Student: The target is a nuclear transport factor 2 family protein from Algiphilus sp., possibly one domain of it: MDIDAKRALITRYLDAYNRFDVSAMMATVHDEVVFQNISDGAVTAQADGAEALRQMAEQATAMFTTRRQSMKDFAVDGEQAVIRVDFEGVLACDLPNGMRAGQRIAVQGRSEFTFRDDRLVRIVDIS

The starting design is a 65-residue minibinder: MSEREERKELAQEFIEAVRMFAEQGKAEEALKLYKILKFSKRLGSVFTKEDIEEMERIVEEALRQ

Backbone model:
């Protein structure tokens, strides 16, 4: 894949995420996709394969009434792409600790992507 | 406030939500929230390994009750 195609594929993935379209998200990933969360250098969660990622993505749709990942920087190094991401979400429900429906959550971070067969085969969310 | 401090405060708020479900005897709600938080794209990355382990202990204890 050329650089423009890599950027476009990531854009389709994020746009699908932002509109809660899990089927469109899954159309961008490889059957053998691996997803990881990394925090302070440690892997804290992993999904292996498209079905596991789909289930994870479907669970997450209930937490927010609106959500948005915005790509900032974009860089390519060989077969890998790296972006900075600004996340914003509005909570769907009250929680027992006093967090409320309508509360805005903002998080910043980095995501790394690897490609195979014109699909995302590795997705890493890093904070 | 720095980005790191903001993430730390946000993580603590969610951990407290899991804890309060457990303290109210709502073990399945605590488990559901814990799984959503741990596996949430982007949001999940705010939790350190220690945060994940703490929530897991809370949930495991609640399920034994």
């Amino acid at each position: 894949m050329d650089i423009d195609a890599k950027r476009a594929l990531i854009t389709r993935y994020l746009d699908a995420y932002n509109r809660f379209d899990v089927s469109a998200m899954m159309a961008t990933v490889h059957d053998e996709v691996v997803f990881q969360n990394i925090s302070d250098g440690a892997v804290t969660a992993q999904a292996d394969g498209a079905e596991a990622l789909r289930q994870m993505a479907e669970q997450a749709t209930a937490m927010f009434t609106t959500r948005r990942q915005s790509m900032k920087d974009f860089a390519v190094d060989g077969e890998q792409a790296v972006i900075r991401v600004d996340f914003e979400g509005v909570l769907a429900c009250d929680l027992p600790n006093g967090m409320r429906a309508g509360q805005r959550i903002a998080v910043q971070g980095r995501s790394e992507f690897t490609f195979r067969d014109d699909r995302l085969v590795r997705i890493v969310d890093i904070s | 406030m720095s980005e790191r401090e903001e993430r730390k405060e946000l993580a603590q708020e969610f951990i407290e939500a899991v804890r309060m479900f457990a303290e109210q005897g709502k073990a399945e709600e605590a488990l559901k929230l814990y799984k959503i938080l741990k596996f949430s794209k982007r949001l999940g990355s705010v939790f350190t390994k220690e945060d994940i382990e703490e929530m897991e202990r809370i949930v495991e204890e609640a399920l034994r009750q």

Where do they meet?

Tutor: The binder's first helix lies against target Leu91, Leu95, Pro96 and Ile105, and its second against Met56 and Met63. The following loop reaches the target's strands, around Asn37, Phe87 and Asp125. Every structure and binding outcome here is computed, with nothing measured.

Student: The first round changes binder Met20 to Ser, Gln24 to His and Leu43 to Tyr. Met20 touches target Pro96 and Asn97, Gln24 grazes Pro96, and Leu43 meets Phe64. Good idea or bad?

Tutor: Bad idea; predicted binding drops sharply, and the starting design remains the parent. No reliable pose emerges. Tyrosine may crowd a hydrophobic site, but any of the edits could be responsible.

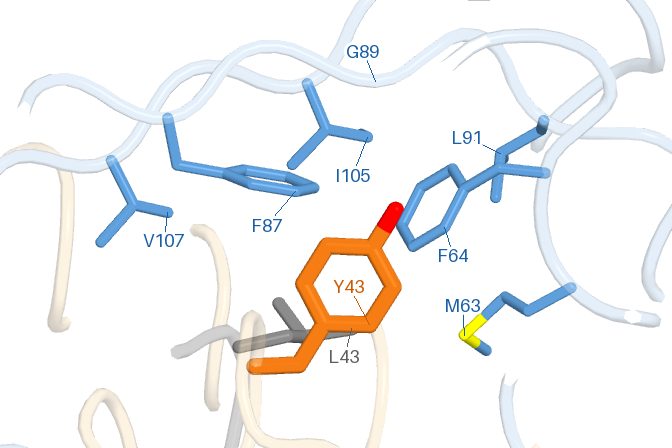
Leu43 to Tyr overlaid on the parent's pose, with the old side chain gray, the new orange, and target residues including Met63, Phe64 and Phe87 blue. These views use one predicted model apiece and draw its polar contacts as dashes; the text counts only contacts that most of the models share.

Student: Should Phe39 to Asn go forward? This second-helix residue rests on target Ala45 and Met56.

Tutor: Optional; predicted binding seems unaffected, so the parent stays. Asparagine keeps only the Met56 contact, suggesting that the ring adds little.

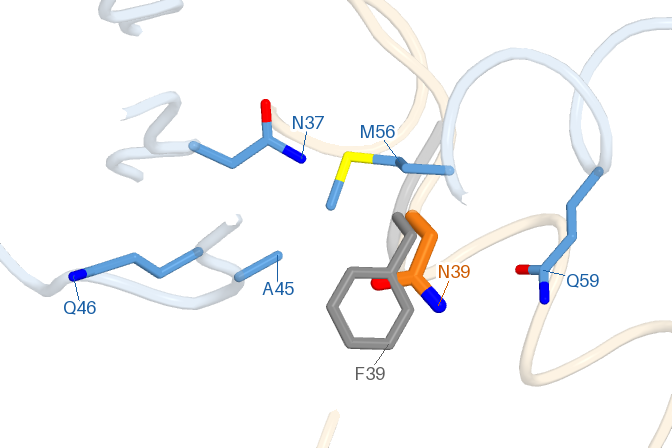
Phe39 to Asn, near target Ala45, Met56 and Gln59.

Student: How does Arg42 to Gln alter the interaction? This loop arginine lies against target Val85, Phe87 and Asp125, hydrogen-bonding to Ser111 and the backbones of Arg110 and Ile126.

Tutor: The predicted interaction is enhanced, and this becomes the parent. Glutamine keeps that packing and hydrogen-bonds to target Gln69, Ser111 and Asp125. A shorter, neutral amide probably suits this partly hydrophobic pocket, satisfying its polar groups without burying a charge.

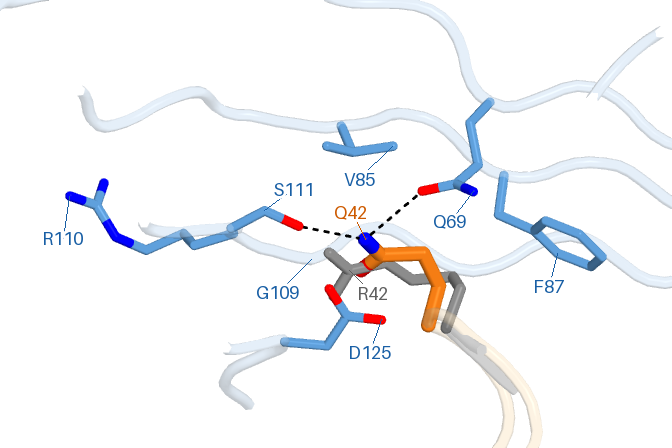
Arg42 to Gln, among target Gln69, Phe87, Ser111 and Asp125.

Student: Good or bad: Glu13 to Lys, Leu33 to Ile and Ser40 to Gly? The backbones of Glu13 and Ser40 bond to target Asn97 and Asn37 respectively, and Leu33 brushes Leu95.

Tutor: Neither, by prediction, so the parent stays. Both hydrogen bonds survive, and Ile33 meets target Met63. Contacts made through the backbone probably leave some freedom in the side chain.

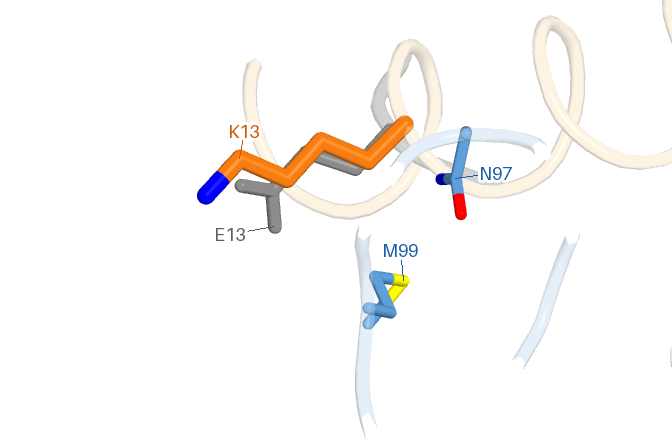
Glu13 to Lys, beside target Asn97 and Met99.

Student: Does Phe47 to Tyr make the association less stable? This loop residue's backbone bonds to target Ser39.

Tutor: Yes, the modelled association is less stable, and the edit is dropped. That bond persists, but binder Ser40 loses its bond to target Asn37, and binder Phe21 its packing against Leu95. Local contacts don't explain why an added hydroxyl does this.

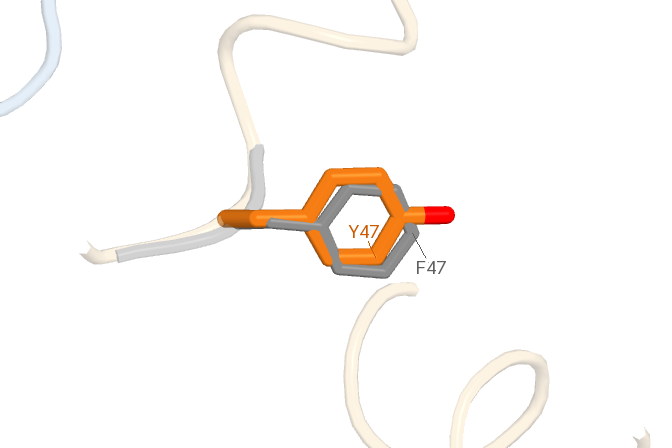
Phe47 to Tyr, with no target residue near enough to draw.

Student: True or false: Arg7 to Ser, Gly44 to Glu and Lys49 to Pro together favor binding. Arg7 hydrogen-bonds to target Gln108 and Ser127, Gly44 skims Asn37 and Thr44, and Lys49 touches Ala42.

Tutor: False; they are predicted to disfavor it strongly. Ser7 has no lasting contact, Pro49 meets target Ser39, Ala42 and Thr44, and Glu44 lies against target Asn37, near Asp125. Repulsion between the acids may contribute, as may the loss of backbone bonds from binder Lys38 and Ser40 to Asn37.

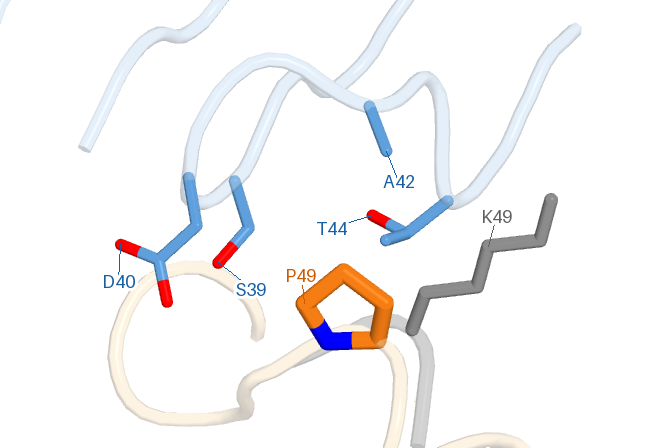
Lys49 to Pro, near target Ser39, Ala42 and Thr44.

Student: Is Glu3 to Asp a good idea or a bad one? Glu3 hardly reaches target Gln108.

Tutor: Neither, really. Predicted binding holds steady, and the parent stays. Aspartate offers the same charge and the same faint contact, so probably little is at stake.

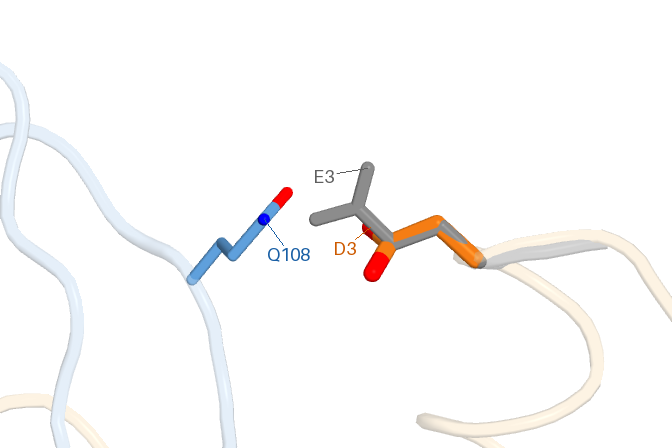
Glu3 to Asp, beside target Gln108.

Student: Should Met20 to Val be included? The methionine covers target Pro96 and Asn97.

Tutor: Optional; computed binding is about the same, and the parent keeps methionine. Valine reaches both residues, so a smaller hydrophobic group seems sufficient against this target loop.

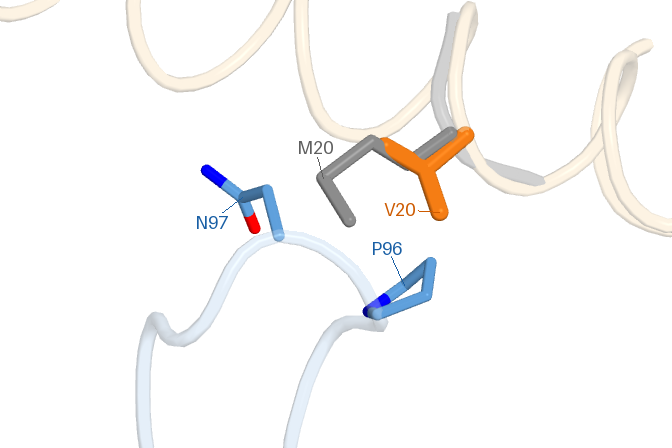
Met20 to Val, against target Pro96 and Asn97.

Student: How do Glu16 to Asp, Phe39 to Asn and Lys41 to Gln alter the interaction? Glu16 touches target Asn97, and Phe39 touches Ala45 and Met56. Lys41 contacts target Tyr13, Tyr17 and Gln69 and forms a salt bridge with Asp125.

Tutor: The modelled interaction is enhanced, and all three enter the parent. Asp16 only grazes Asn97, Asn39 keeps Met56, and Gln41 lies against target Tyr17 and Phe35 without the salt bridge. Elsewhere, binder Arg4 pairs with target Asp40. A neutral residue may suit the aromatic surroundings of position 41, but no edit can take the credit alone.

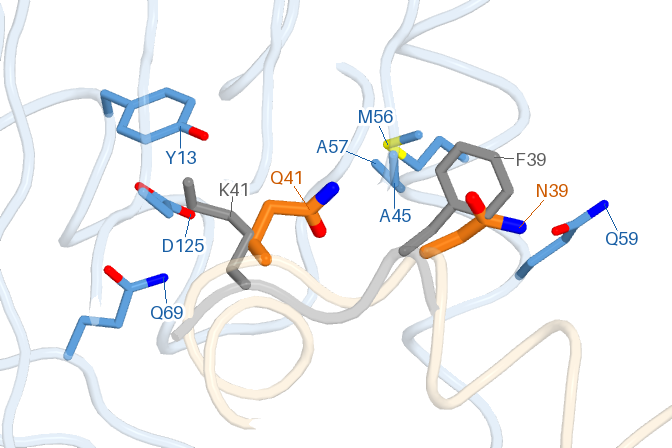
Lys41 to Gln and Phe39 to Asn, with target Tyr13, Met56, Gln69 and Asp125.

Student: Good or bad: Lys8 to Gln, Lys32 to Thr and Ile36 to Ser? Neither lysine has a consistent partner, while Ile36 touches target Met63.

Tutor: Neither good nor bad in the predictions, so the parent stays. Ser36 still meets Met63 and hydrogen-bonds to the backbone of target Gln59, perhaps offsetting the lost hydrophobic bulk.

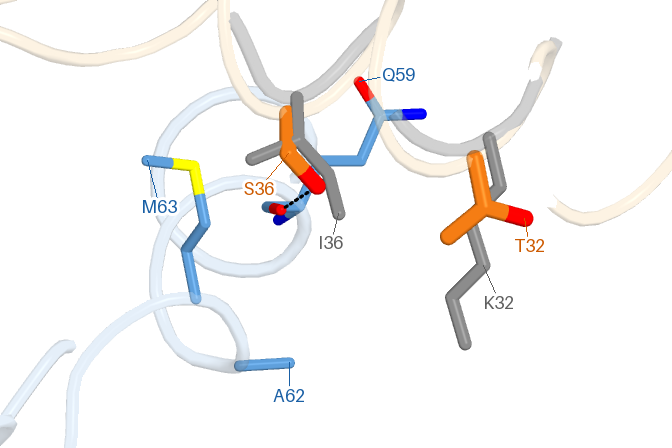
Ile36 to Ser and Lys32 to Thr, with target Gln59, Ala62 and Met63.

Student: Do Leu37 to Gln, Lys38 to Leu and Gln42 to Glu destabilize the association? Leu37 touches target Met63, Lys38 contacts Asn37 and Ala45, and Gln42 fills the pocket beside Asp125.

Tutor: Yes, it is predicted to be far less stable, with no dependable pose to inspect. An acid beside target Asp125 is a plausible cause, as is a polar group against Met63, but this round cannot separate the edits.

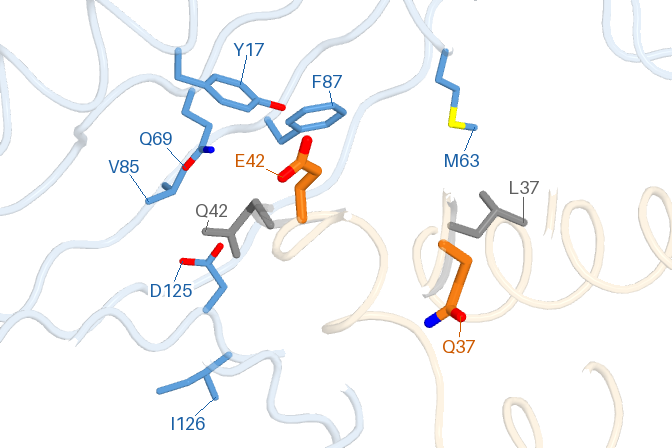
Gln42 to Glu and Leu37 to Gln overlaid on the parent's pose, with target Met63, Phe87 and Asp125.

Student: True or false: Gly44 to Ala favors binding. The glycine only skims target Asn37 and Thr44.

Tutor: False; it is expected to disfavor binding. Alanine merely brushes target Asn37 and Ser39, while binder Lys38 loses its backbone bond to Asn37. The loop may need glycine's small size or unusual backbone angles, which would also fit the earlier glutamate variant.

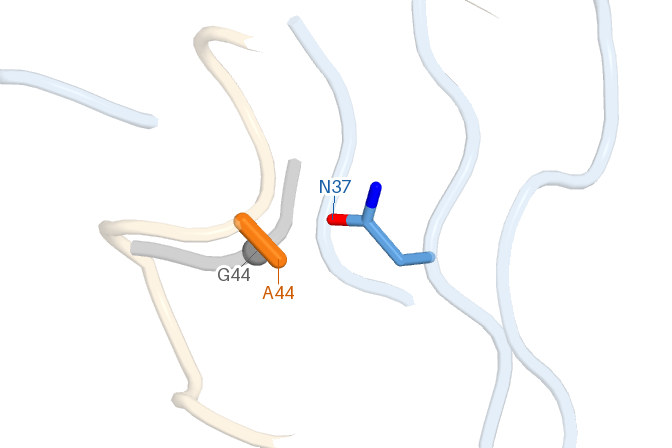
Gly44 to Ala, beside target Asn37.

Student: Leu43 to Gly: good idea or bad? The leucine nestles among target Met63, Phe64 and Phe87.

Tutor: Bad idea; predicted binding falls steeply. Glycine makes backbone bonds to target Arg110 and Asp125, but the hydrophobic packing disappears, and binder Lys38 loses its contacts. Leucine probably anchors the loop.

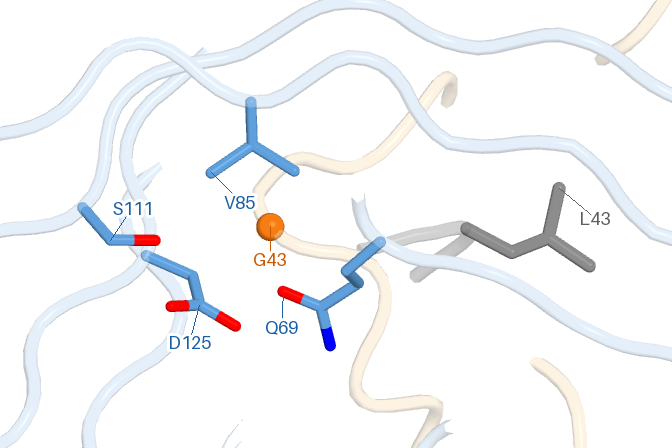
Leu43 to Gly, with the parent overlaid on the new pose near target Gln69, Val85, Ser111 and Asp125.

Student: Should Arg7 to Val, Glu13 to Pro and Ser45 to Phe go forward? Arg7 touches target Val107 and Ser127, and Glu13 contacts Asn97 and Met99. Ser45 sits against target Asn37, Asp125 and Ile126, bonding to Ser39 and Ser127.

Tutor: No; they seem to undermine predicted binding severely. Val7 scarcely reaches Val107, Pro13 keeps its partners, and Phe45 spreads onto target Val107 and Gly109. Binder Gln42 and Leu43 lose some packing. The ring may displace the loop, or proline may strain the first helix.

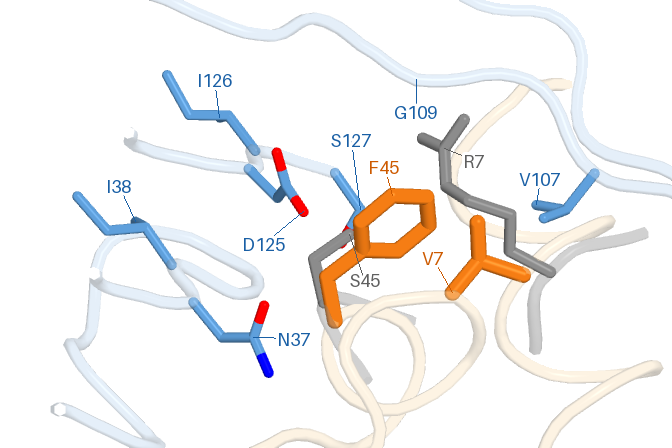
Ser45 to Phe and Arg7 to Val, with target Asn37, Val107, Asp125 and Ser127.

Student: What do Gln41 to Arg, Gln42 to Arg and Val46 to Ile do to the interaction? Gln41 touches target Tyr17 and Phe35, Gln42 bonds to Ser111 and Asp125, and Val46 meets Val107.

Tutor: The computed interaction is greatly diminished. Both arginines form salt bridges with Asp125, yet binder Lys38 loses target Asn37 and Ala45. Adjacent bulky cations may distort the loop more than their charge pairing repays.

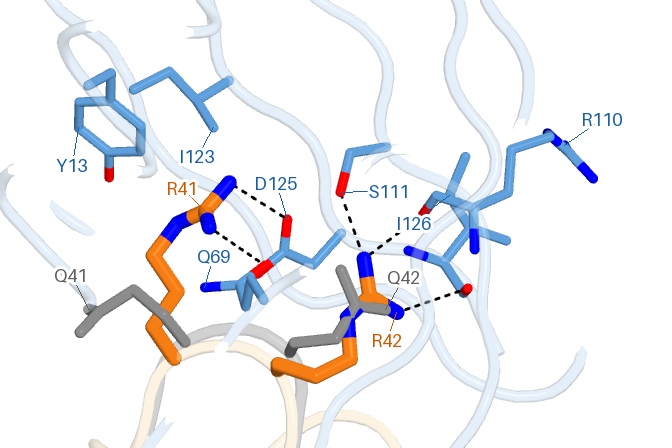
Gln42 to Arg and Gln41 to Arg, near target Tyr13, Gln69, Ser111 and Asp125.

Student: Good or bad: Asp16 to Thr, Leu37 to Tyr and Ile52 to Met? Asp16 grazes target Asn97, Leu37 touches Met63, and Ile52, in the third helix, touches Thr44.

Tutor: Bad, by a large predicted margin. Each keeps its partner, but binder Lys38 loses its contacts and Leu43 leaves target Phe87. Tyrosine's bulk might shift the second helix, though its effect isn't isolated.

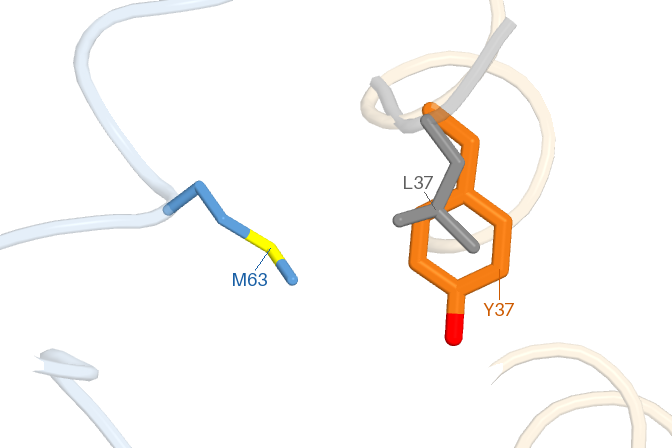
Leu37 to Tyr, against target Met63.

Student: Does Ser45 to Gln make the association less stable? Serine tucks against target Asn37, Asp125 and Ile126, with bonds to Ser39 and Ser127.

Tutor: Yes, predicted stability falls. Glutamine contacts only Ser127, and binder Lys38 again loses its hold. This spot probably needs a small residue, consistent with the phenylalanine variant.

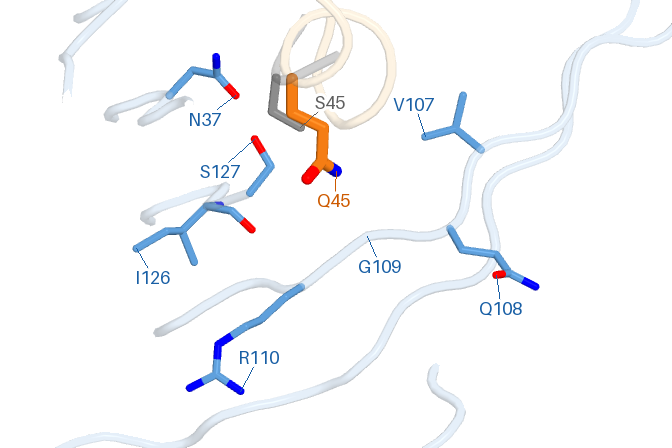
Ser45 to Gln, near target Asn37, Ile126 and Ser127.

Student: True or false: Val46 to Ile alone favors binding. Valine rests on target Val107.

Tutor: False; predicted binding is essentially unaffected, and the parent stays. Isoleucine keeps that contact, apparently with room for its extra carbon. This points to the arginine pair as the trouble in the earlier combination.

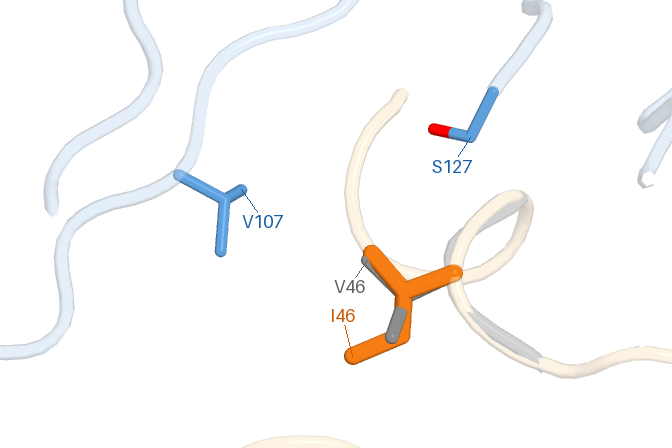
Val46 to Ile, beside target Val107 and Ser127.

Student: Which design comes out best overall?

Tutor: The predicted best carries Arg42 to Gln, Glu16 to Asp, Phe39 to Asn and Lys41 to Gln: MSEREERKELAQEFIDAVRMFAEQGKAEEALKLYKILKNSQQLGSVFTKEDIEEMERIVEEALRQ

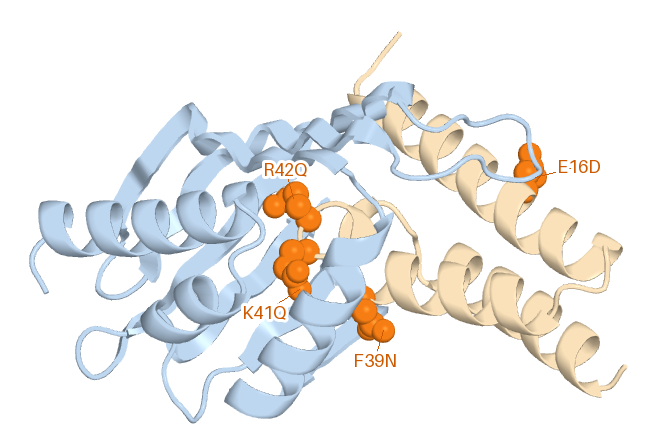
The final complex, with the target pale blue, the binder pale orange, and side chains that differ from the start as orange spheres.

Student: So what does this target want from a binder?

Tutor: The predictions favor a closely fitted loop. That means neutral, hydrogen-bonding Gln42 by target Ser111 and Asp125, hydrophobic Leu43 against target Met63, Phe64 and Phe87, glycine at binder position 44 and a small serine at 45. Binder Gln41 is supported only in combination, position 46 accepts valine or isoleucine, and 47 prefers phenylalanine to tyrosine.

On the helices, binder Leu10, Phe14, Phe21 and Leu37 cover hydrophobic target surface, though no edit isolates their contributions, while positions 3, 20 and 39 tolerate the replacements tried. The predictions argue against enlarging 44 or 45, stripping the side chain from 43, pairing arginines at 41 and 42, and probably placing acids near target Asp125. They also favor preserving the backbone bonds to target Asn37, which many weaker variants lose even while gaining contacts elsewhere.